Interviewer: The target is a DUF393 domain-containing protein from Cyanophyceae: MSYIVIYDGNCNLCVTLVQVLESIDKGELFEYIPMQDLEKLNQFGITAQDCEMGMILIDGNALECRWQGSDAAEEIGRLLPVGVINSLT

The starting nanobody, numbered sequentially, is: EVQLLESGGGLVQPGGSLRLSCAASGRTSNISRQAWFRQAPGKERELVSEIDSDGNINYADSVKGRFTISRDNSKNTLYLQMNSLKPEDTAVYYCNAELGYGRPFYVYWGQGTLVTVSS

Predicted starting complex, target first:
Amino acid sequence: MSYIVIYDGNCNLCVTLVQVLESIDKGELFEYIPMQDLEKLNQFGITAQDCEMGMILIDGNALECRWQGSDAAEEIGRLLPVGVINSLT
Amino acid sequence: EVQLLESGGGLVQPGGSLRLSCAASGRTSNISRQAWFRQAPGKERELVSEIDSDGNINYADSVKGRFTISRDNSKNTLYLQMNSLKPEDTAVYYCNAELGYGRPFYVYWGQGTLVTVSS
Repeated sequence: MSYIVIYDGNCNLCVTLVQVLESIDKGELFEYIPMQDLEKLNQFGITAQDCEMGMILIDGNALECRWQGSDAAEEIGRLLPVGVINSLT
Repeated sequence: EVQLLESGGGLVQPGGSLRLSCAASGRTSNISRQAWFRQAPGKERELVSEIDSDGNINYADSVKGRFTISRDNSKNTLYLQMNSLKPEDTAVYYCNAELGYGRPFYVYWGQGTLVTVSS
């Protein structure tokens, strides 16, 4: 099942990172939602204050379970294909 | 592991007042933020007000000056005082809480309480 990545659509670095992630994932694991999409944020119970601490990752199979900032980046790295990670070790 | 139970909804005439309560039970020691959302029939859910653990408060523009969020930490209860109610305030009101400081953190919803403002 997919995960949801909430990112800052007005941040050029953030958009670039999402584009890189999308090219690696090819839309198989992650759905990407800009934090400017207030309707979606409200549905997930994400507030403007929540977004101040960085990117948010949501588990699509357990919507209450989330990661933010560097924790989200670490979890994304754990979710990427094992073959890619193992080839680096 | 946290349950949120809203109460205080009902039918009220325009200009009236209601006070909503949200009692939190379970593992409540790590609540980092609490909020009220609402969803009117046929509309998208929207944020009404939020309060964080430092006491910073935000309100939606549509409720500023009429609604007041507060909490009683000794009772683990969040409140929303709603004054000068308008028909546009008719909605199901949801309590929302964010818990945790580590990896991951968690967000919980209450069941909702219906507020109807009608003449």

Designer: Every structure and binding effect here is predicted by computation, not measured.

Interviewer: What do the binder substitutions Arg33Asn and Tyr106Lys do?

Designer: In CDR1, Arg33 salt-bridges target Asp50, hydrogen-bonds to Gly45's backbone and touches Thr47. In CDR3, Tyr106 rests against target Glu64 and Cys65. The pair is predicted to diminish binding sharply, leaving no reliable pose. Asparagine lacks arginine's reach and charge, and lysine lacks a ring, so either could be responsible.

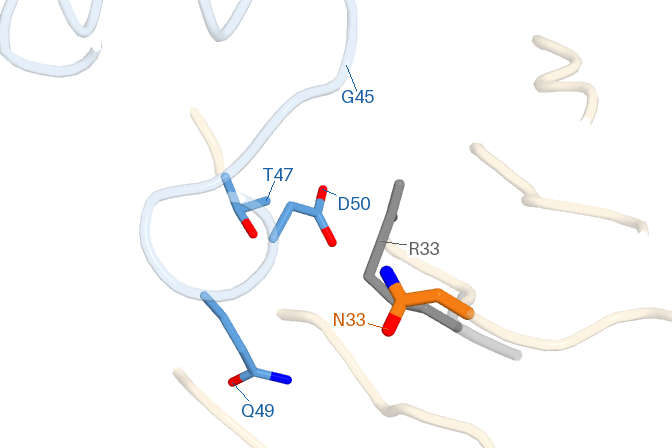
Arg33Asn near target Gly45, Thr47 and Asp50, with the old side chain gray, the new orange and the target blue. Throughout, dashed lines are the polar contacts of just the one model drawn; some don't hold up in repeat predictions, and the text doesn't count them.

Interviewer: And Gly100Asp with Phe105Tyr?

Designer: In CDR3, Gly100 has no lasting contact, while Phe105 pairs backbones with target Arg66 and lies against Arg66, Trp67 and Gln68. A large boost to binding is predicted, making this candidate the template. Tyr105 keeps all but the Gln68 contact, Asp100 stays free, and binder Arg103 now also packs against target Glu74. These small shifts hardly explain the gain.

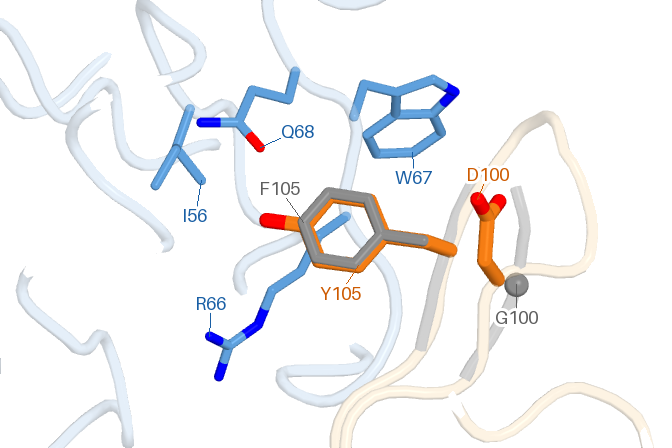
Phe105Tyr and Gly100Asp, with target Arg66, Trp67 and Gln68.

Interviewer: What about Asp52Pro and Pro104Thr?

Designer: Asp52, in CDR2, touches target Gln49, and Pro104 touches target Cys65 and Trp67. Together they are predicted to boost binding, and both enter the template. Pro52 only grazes Gln49, but Thr104 hydrogen-bonds to Trp67, and binder Arg103 gains a salt bridge to target Glu75. Those polar links may outweigh a few contacts lost elsewhere.

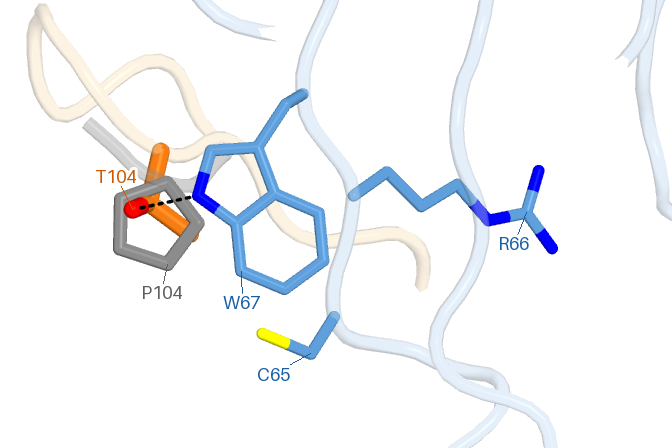
Pro104Thr beside target Cys65, Arg66 and Trp67.

Interviewer: Suppose we take Asn96His with Arg103Tyr?

Designer: Asn96 brushes target Gly45, while Arg103 touches target Asp71 and salt-bridges Glu74 and Glu75. Predicted binding diminishes greatly, with no dependable pose. Tyrosine cannot form those salt bridges, but the bulkier histidine could also be at fault.

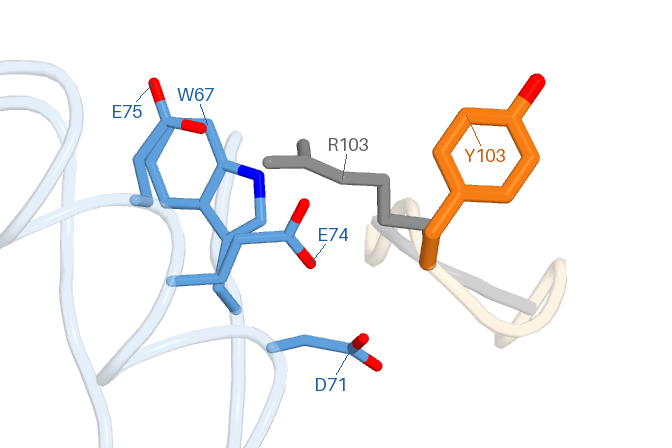
Arg103Tyr overlaid on the template's pose, near target Asp71, Glu74 and Glu75.

Interviewer: How does Asn96Ile fare with Tyr105His?

Designer: Asn96 has only that faint contact, whereas Tyr105 pairs backbones with target Arg66 and covers Arg66 and Trp67. This candidate is predicted to diminish binding steeply, and its placement is uncertain. Histidine's smaller, more polar ring may suit that surface less well.

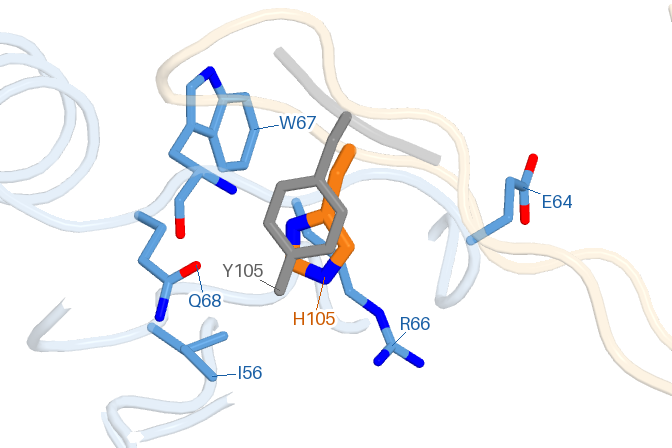
Tyr105His overlaid near target Arg66 and Trp67.

Interviewer: What happens with Tyr106Trp and Val107Ser?

Designer: Tyr106 lies on target Glu64 and Cys65, and Val107 pairs backbones with Glu64 while touching Arg66. Binding is predicted to diminish severely, without a trustworthy pose. Tryptophan may be too bulky, and serine favors an extended strand less than valine does.

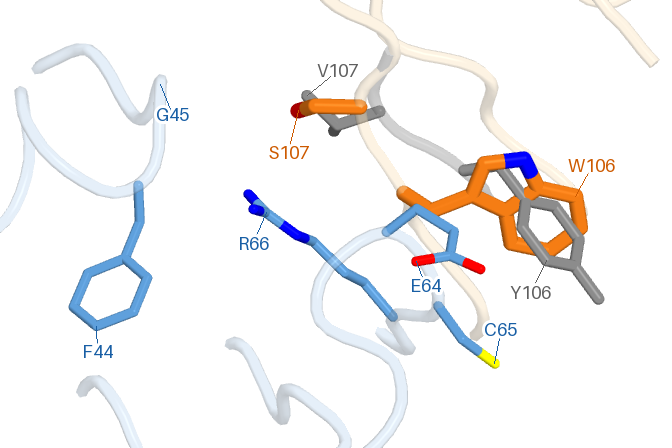
Tyr106Trp and Val107Ser overlaid near target Glu64, Cys65 and Arg66.

Interviewer: And Arg103Lys with Tyr106Val?

Designer: Arg103 meets the acidic patch at target Asp71, Glu74 and Glu75, and Tyr106 meets target Glu64 and Cys65. The prediction is greatly diminished binding and no settled pose. Lysine keeps the charge, so either arginine's broader hydrogen-bonding group or tyrosine's ring may be missed.

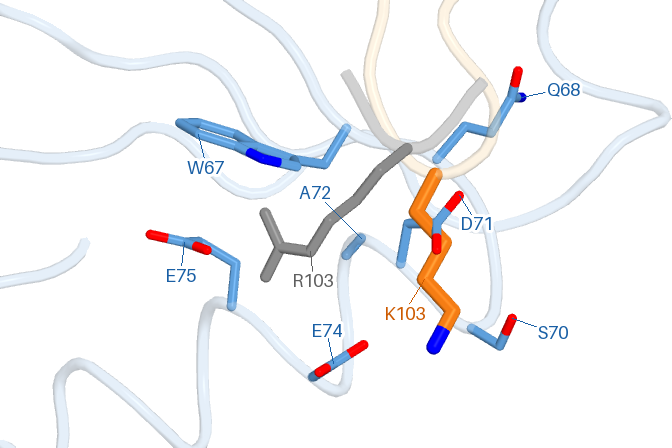
Arg103Lys overlaid near target Asp71, Glu74 and Glu75.

Interviewer: What of Asn96Thr and Tyr105Ile?

Designer: Asn96 skims target Gly45, and Tyr105 sits on target Arg66 and Trp67. These are predicted to diminish binding heavily, and no clear pose emerges. Isoleucine is hydrophobic but offers no flat face, which this surface may prefer.

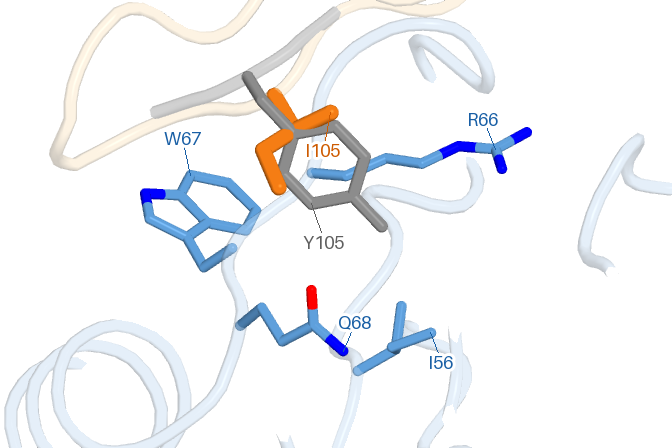
Tyr105Ile overlaid near target Arg66 and Trp67.

Interviewer: Where do Asn56Ser and Arg103Met lead?

Designer: Asn56, in CDR2, has a backbone hydrogen bond with target Gln49, and Arg103 salt-bridges target Glu74 and Glu75. Predicted binding diminishes drastically, with the pose unresolved. Methionine is long but uncharged, plausibly a poor partner for those acids, though the serine's share is unknown.

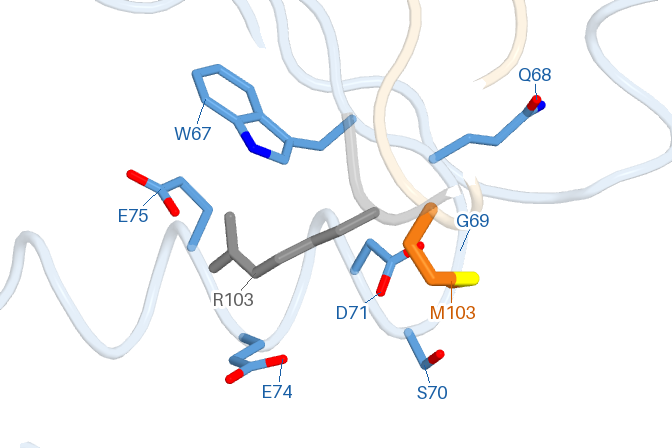
Arg103Met overlaid near target Asp71, Glu74 and Glu75.

Interviewer: What if Tyr105His comes with Pro52Ser?

Designer: Pro52 hardly reaches target Gln49, while Tyr105 lies along target Arg66 and Trp67. The pair is predicted to diminish binding strongly and yields no convincing pose. Histidine has now fared badly with two different partners, which casts suspicion on it.

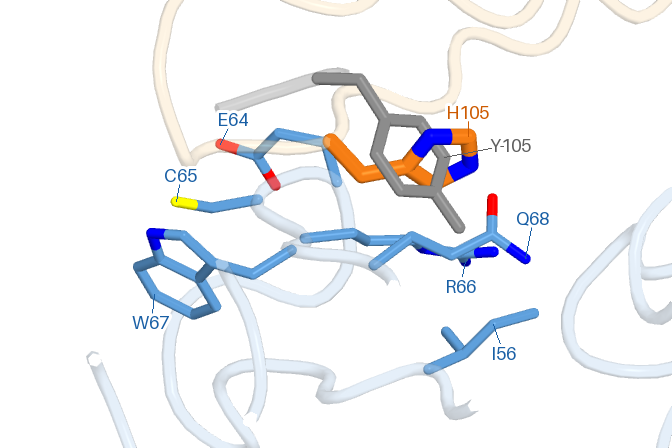
Tyr105His overlaid near target Arg66, Trp67 and Gln68.

Interviewer: How about Glu98Lys and Thr104Val?

Designer: Glu98, in CDR3, sits near the like-charged target Asp50, and Thr104 touches and hydrogen-bonds to target Trp67. A boost to binding is predicted, so this becomes the template. Lys98 only grazes Asp50, suggesting relief of repulsion more than a new attraction. Val104, shaped like threonine but nonpolar, still rests on Trp67, so the hydrogen bond seems dispensable. Binder Arg33 and Phe37 pick up contacts with target Thr47, while Arg103 gives up its Glu75 bridge.

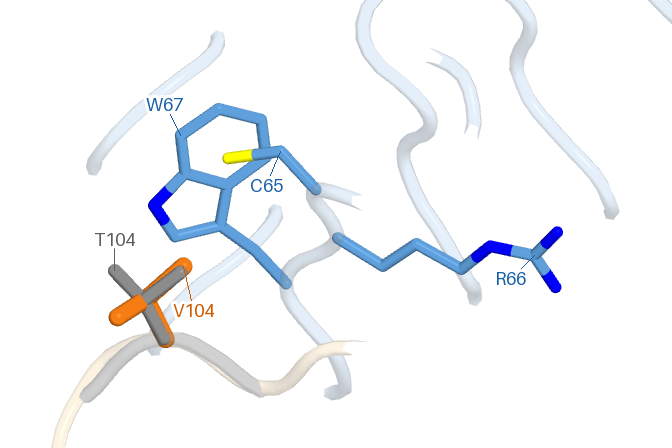
Thr104Val beside target Cys65, Arg66 and Trp67.

Interviewer: What follows from Val104Glu and Val107Leu?

Designer: Val104 touches target Trp67, and Val107 pairs with target Glu64 and touches Arg66. This candidate is predicted to diminish binding. Both new residues keep those contacts, and Leu107 adds target Gly45. However, binder Arg103 trades its bridge to target Asp71 for Glu75, and binder Arg33 and Phe37 lose target Thr47. Another acid near the target's acidic patch may be unwelcome.

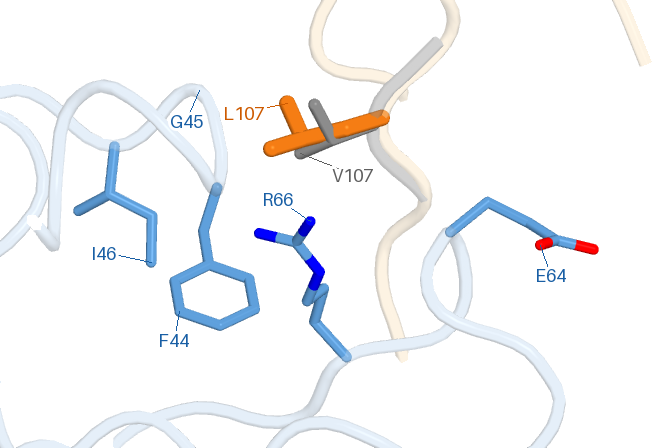
Val107Leu among target Gly45, Glu64 and Arg66.

Interviewer: And Arg33Gln with Lys98His?

Designer: Arg33 engages target Gly45, Thr47 and Asp50, and Lys98 just reaches Asp50. Binding is predicted to diminish substantially. Gln33 retains only a hydrogen bond to Asp50, and His98 brushes Gly45 and Asp50. Losing positive charge around that target aspartate, including the salt bridge, is a likely cause.

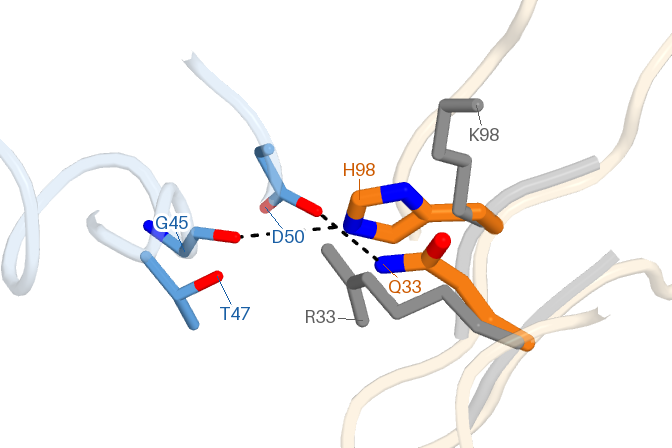
Arg33Gln and Lys98His near target Gly45, Thr47 and Asp50.

Interviewer: What does Glu50Asn do alongside Arg103Tyr?

Designer: Binder Glu50, in CDR2, hydrogen-bonds to target Thr47 but lies near the negative target Asp50. Arg103 bridges target Asp71 and Glu74, close to the positive Arg78. Predicted binding is essentially unchanged, and the template stays. Asn50 still touches Thr47, without the hydrogen bond. Tyr103 lies against target Trp67, Asp71 and Glu74 and hydrogen-bonds to Glu75. New packing and the removal of two repulsions may offset the lost bridges, so arginine is not indispensable.

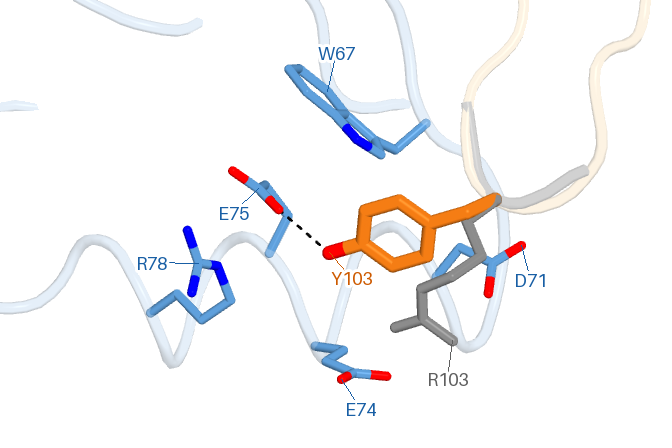
Arg103Tyr among target Trp67, Asp71, Glu74, Glu75 and Arg78.

Interviewer: And Asn56Ser with Arg103Gly?

Designer: In this template Asn56 scarcely meets target Gln49, while Arg103 bridges target Asp71 and Glu74. The prediction is sharply diminished binding, even though binder Lys98 gains a salt bridge to target Asp50. Ser56 remains marginal, and Gly103 only skims target Trp67 and Asp71. Glycine supplies neither charge nor packing, which probably explains the drop.

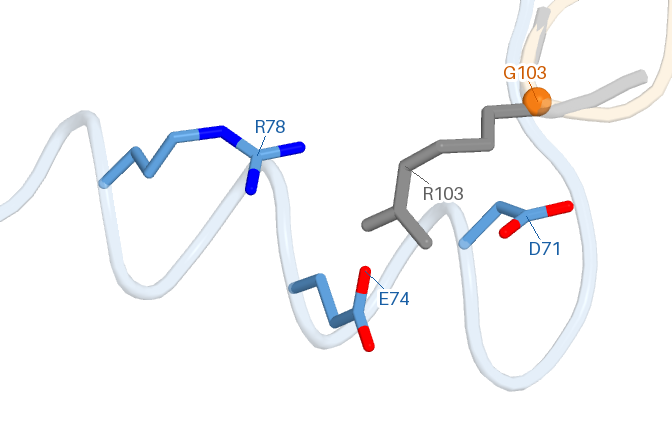
Arg103Gly near target Asp71, Glu74 and Arg78.

Interviewer: What comes of Tyr105Arg and Tyr106Thr?

Designer: These tyrosines cover the target stretch from Glu64 to Trp67. Replacing both is predicted to diminish binding greatly, with no credible pose. Two rings disappear, and Arg105 might repel target Arg66.

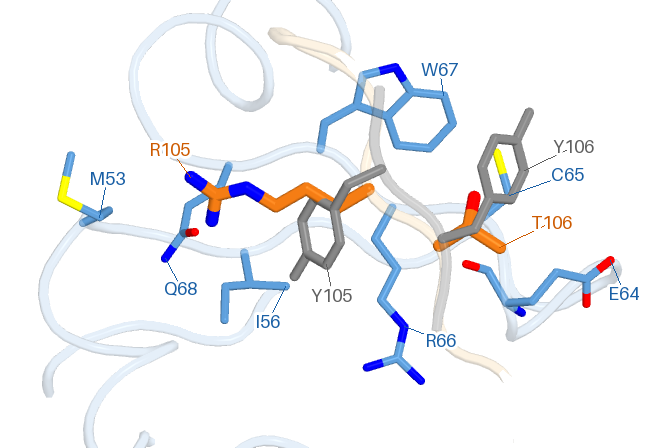
Tyr105Arg and Tyr106Thr overlaid near target Glu64, Cys65, Arg66 and Trp67.

Interviewer: How do Glu50Lys and Val104Leu behave?

Designer: Binder Glu50 hydrogen-bonds to target Thr47 near Asp50, and Val104 touches target Trp67. Predicted binding diminishes steeply, and the placement is unreliable. Although lysine might complement target Asp50, it could repel binder Arg33, or leucine could fit poorly.

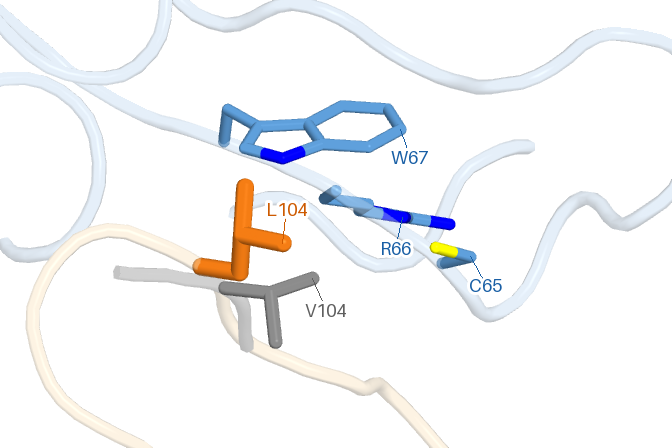
Val104Leu overlaid near target Cys65, Arg66 and Trp67.

Interviewer: What if Val104Leu accompanies Tyr105Val?

Designer: Both original residues touch target Trp67, and Tyr105 also pairs with Arg66. This is predicted to diminish binding severely. The nanobody adopts another pose, with Leu104 against target Val18, Gln19, Glu22 and Tyr32, and Val105 brushing Tyr7 and Pro34. The altered loop apparently no longer suits its former site.

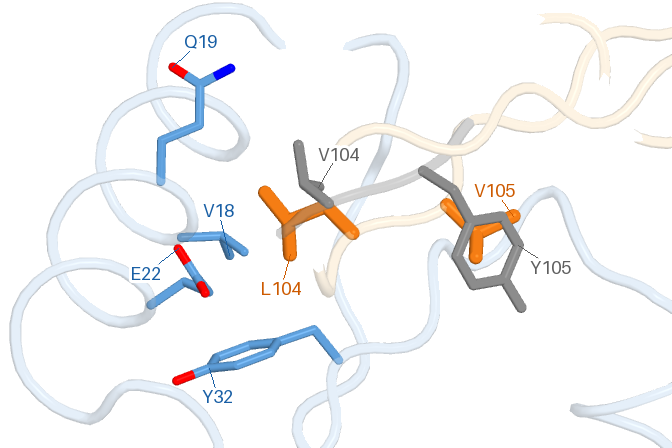
Val104Leu and Tyr105Val, with target Val18, Gln19, Glu22 and Tyr32.

Interviewer: And Arg103Tyr with Tyr106Leu?

Designer: Arg103 bridges target Asp71 and Glu74, and Tyr106 rests on target Glu64 and Cys65. Binding is predicted to diminish strongly, with no secure pose. Since Tyr103 is tolerated alongside Asn50, losing the ring at 106 is the likelier cause, though that is unproven.

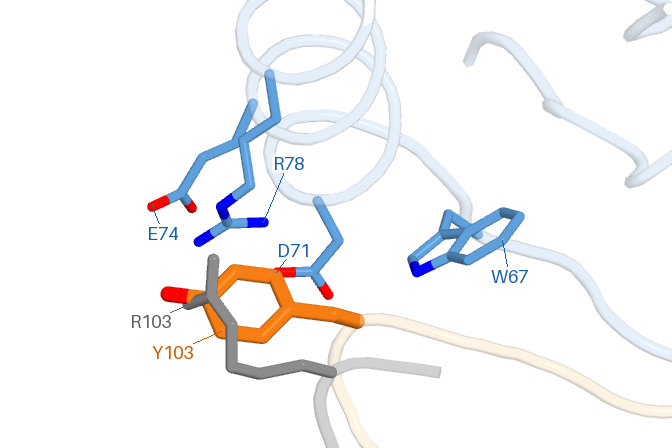
Arg103Tyr overlaid near target Trp67, Asp71 and Glu74.

Interviewer: Which design comes out best overall?

Designer: The template formed by Glu98Lys and Thr104Val. It differs from the start by Asp52Pro, Glu98Lys, Gly100Asp, Pro104Val and Phe105Tyr, which together are predicted to boost binding greatly, with a confidently modelled interface.

Its sequence is: EVQLLESGGGLVQPGGSLRLSCAASGRTSNISRQAWFRQAPGKERELVSEIPSDGNINYADSVKGRFTISRDNSKNTLYLQMNSLKPEDTAVYYCNAKLDYGRVYYVYWGQGTLVTVSS

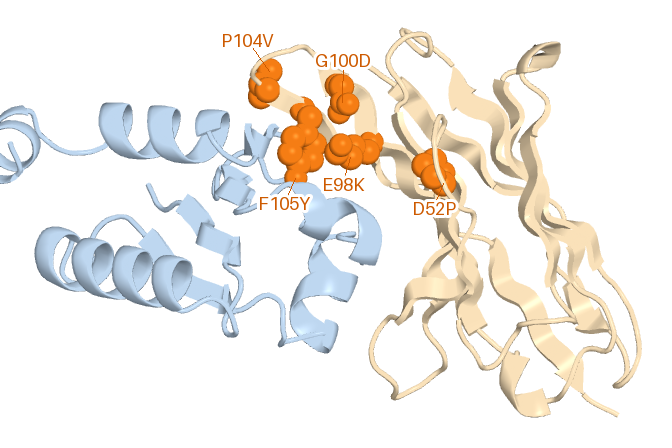
The final complex, with the target pale blue, the binder pale orange and the changed side chains as orange spheres.

Interviewer: What does this target want from a binder?

Designer: The predictions favor a CDR3 that runs along target Glu64 to Trp67, pairing backbones through binder positions 105 and 107. They favor tyrosines at 105 and 106, with compact valines at 104 and 107. Position 103 suits arginine against the target's acidic patch, though tyrosine can serve in some company.

Around target Asp50, they favor binder Arg33 and lysine over glutamate at 98. Binder Glu50 and framework residues Phe37, Leu47 and Trp109 cover target Gly45 and Thr47 between them.

They disfavor removing either tyrosine ring, shortening Arg33, leaving 103 without a side chain, or putting leucine or glutamate at 104. Because the substitutions all come in pairs, each single-position preference remains an inference.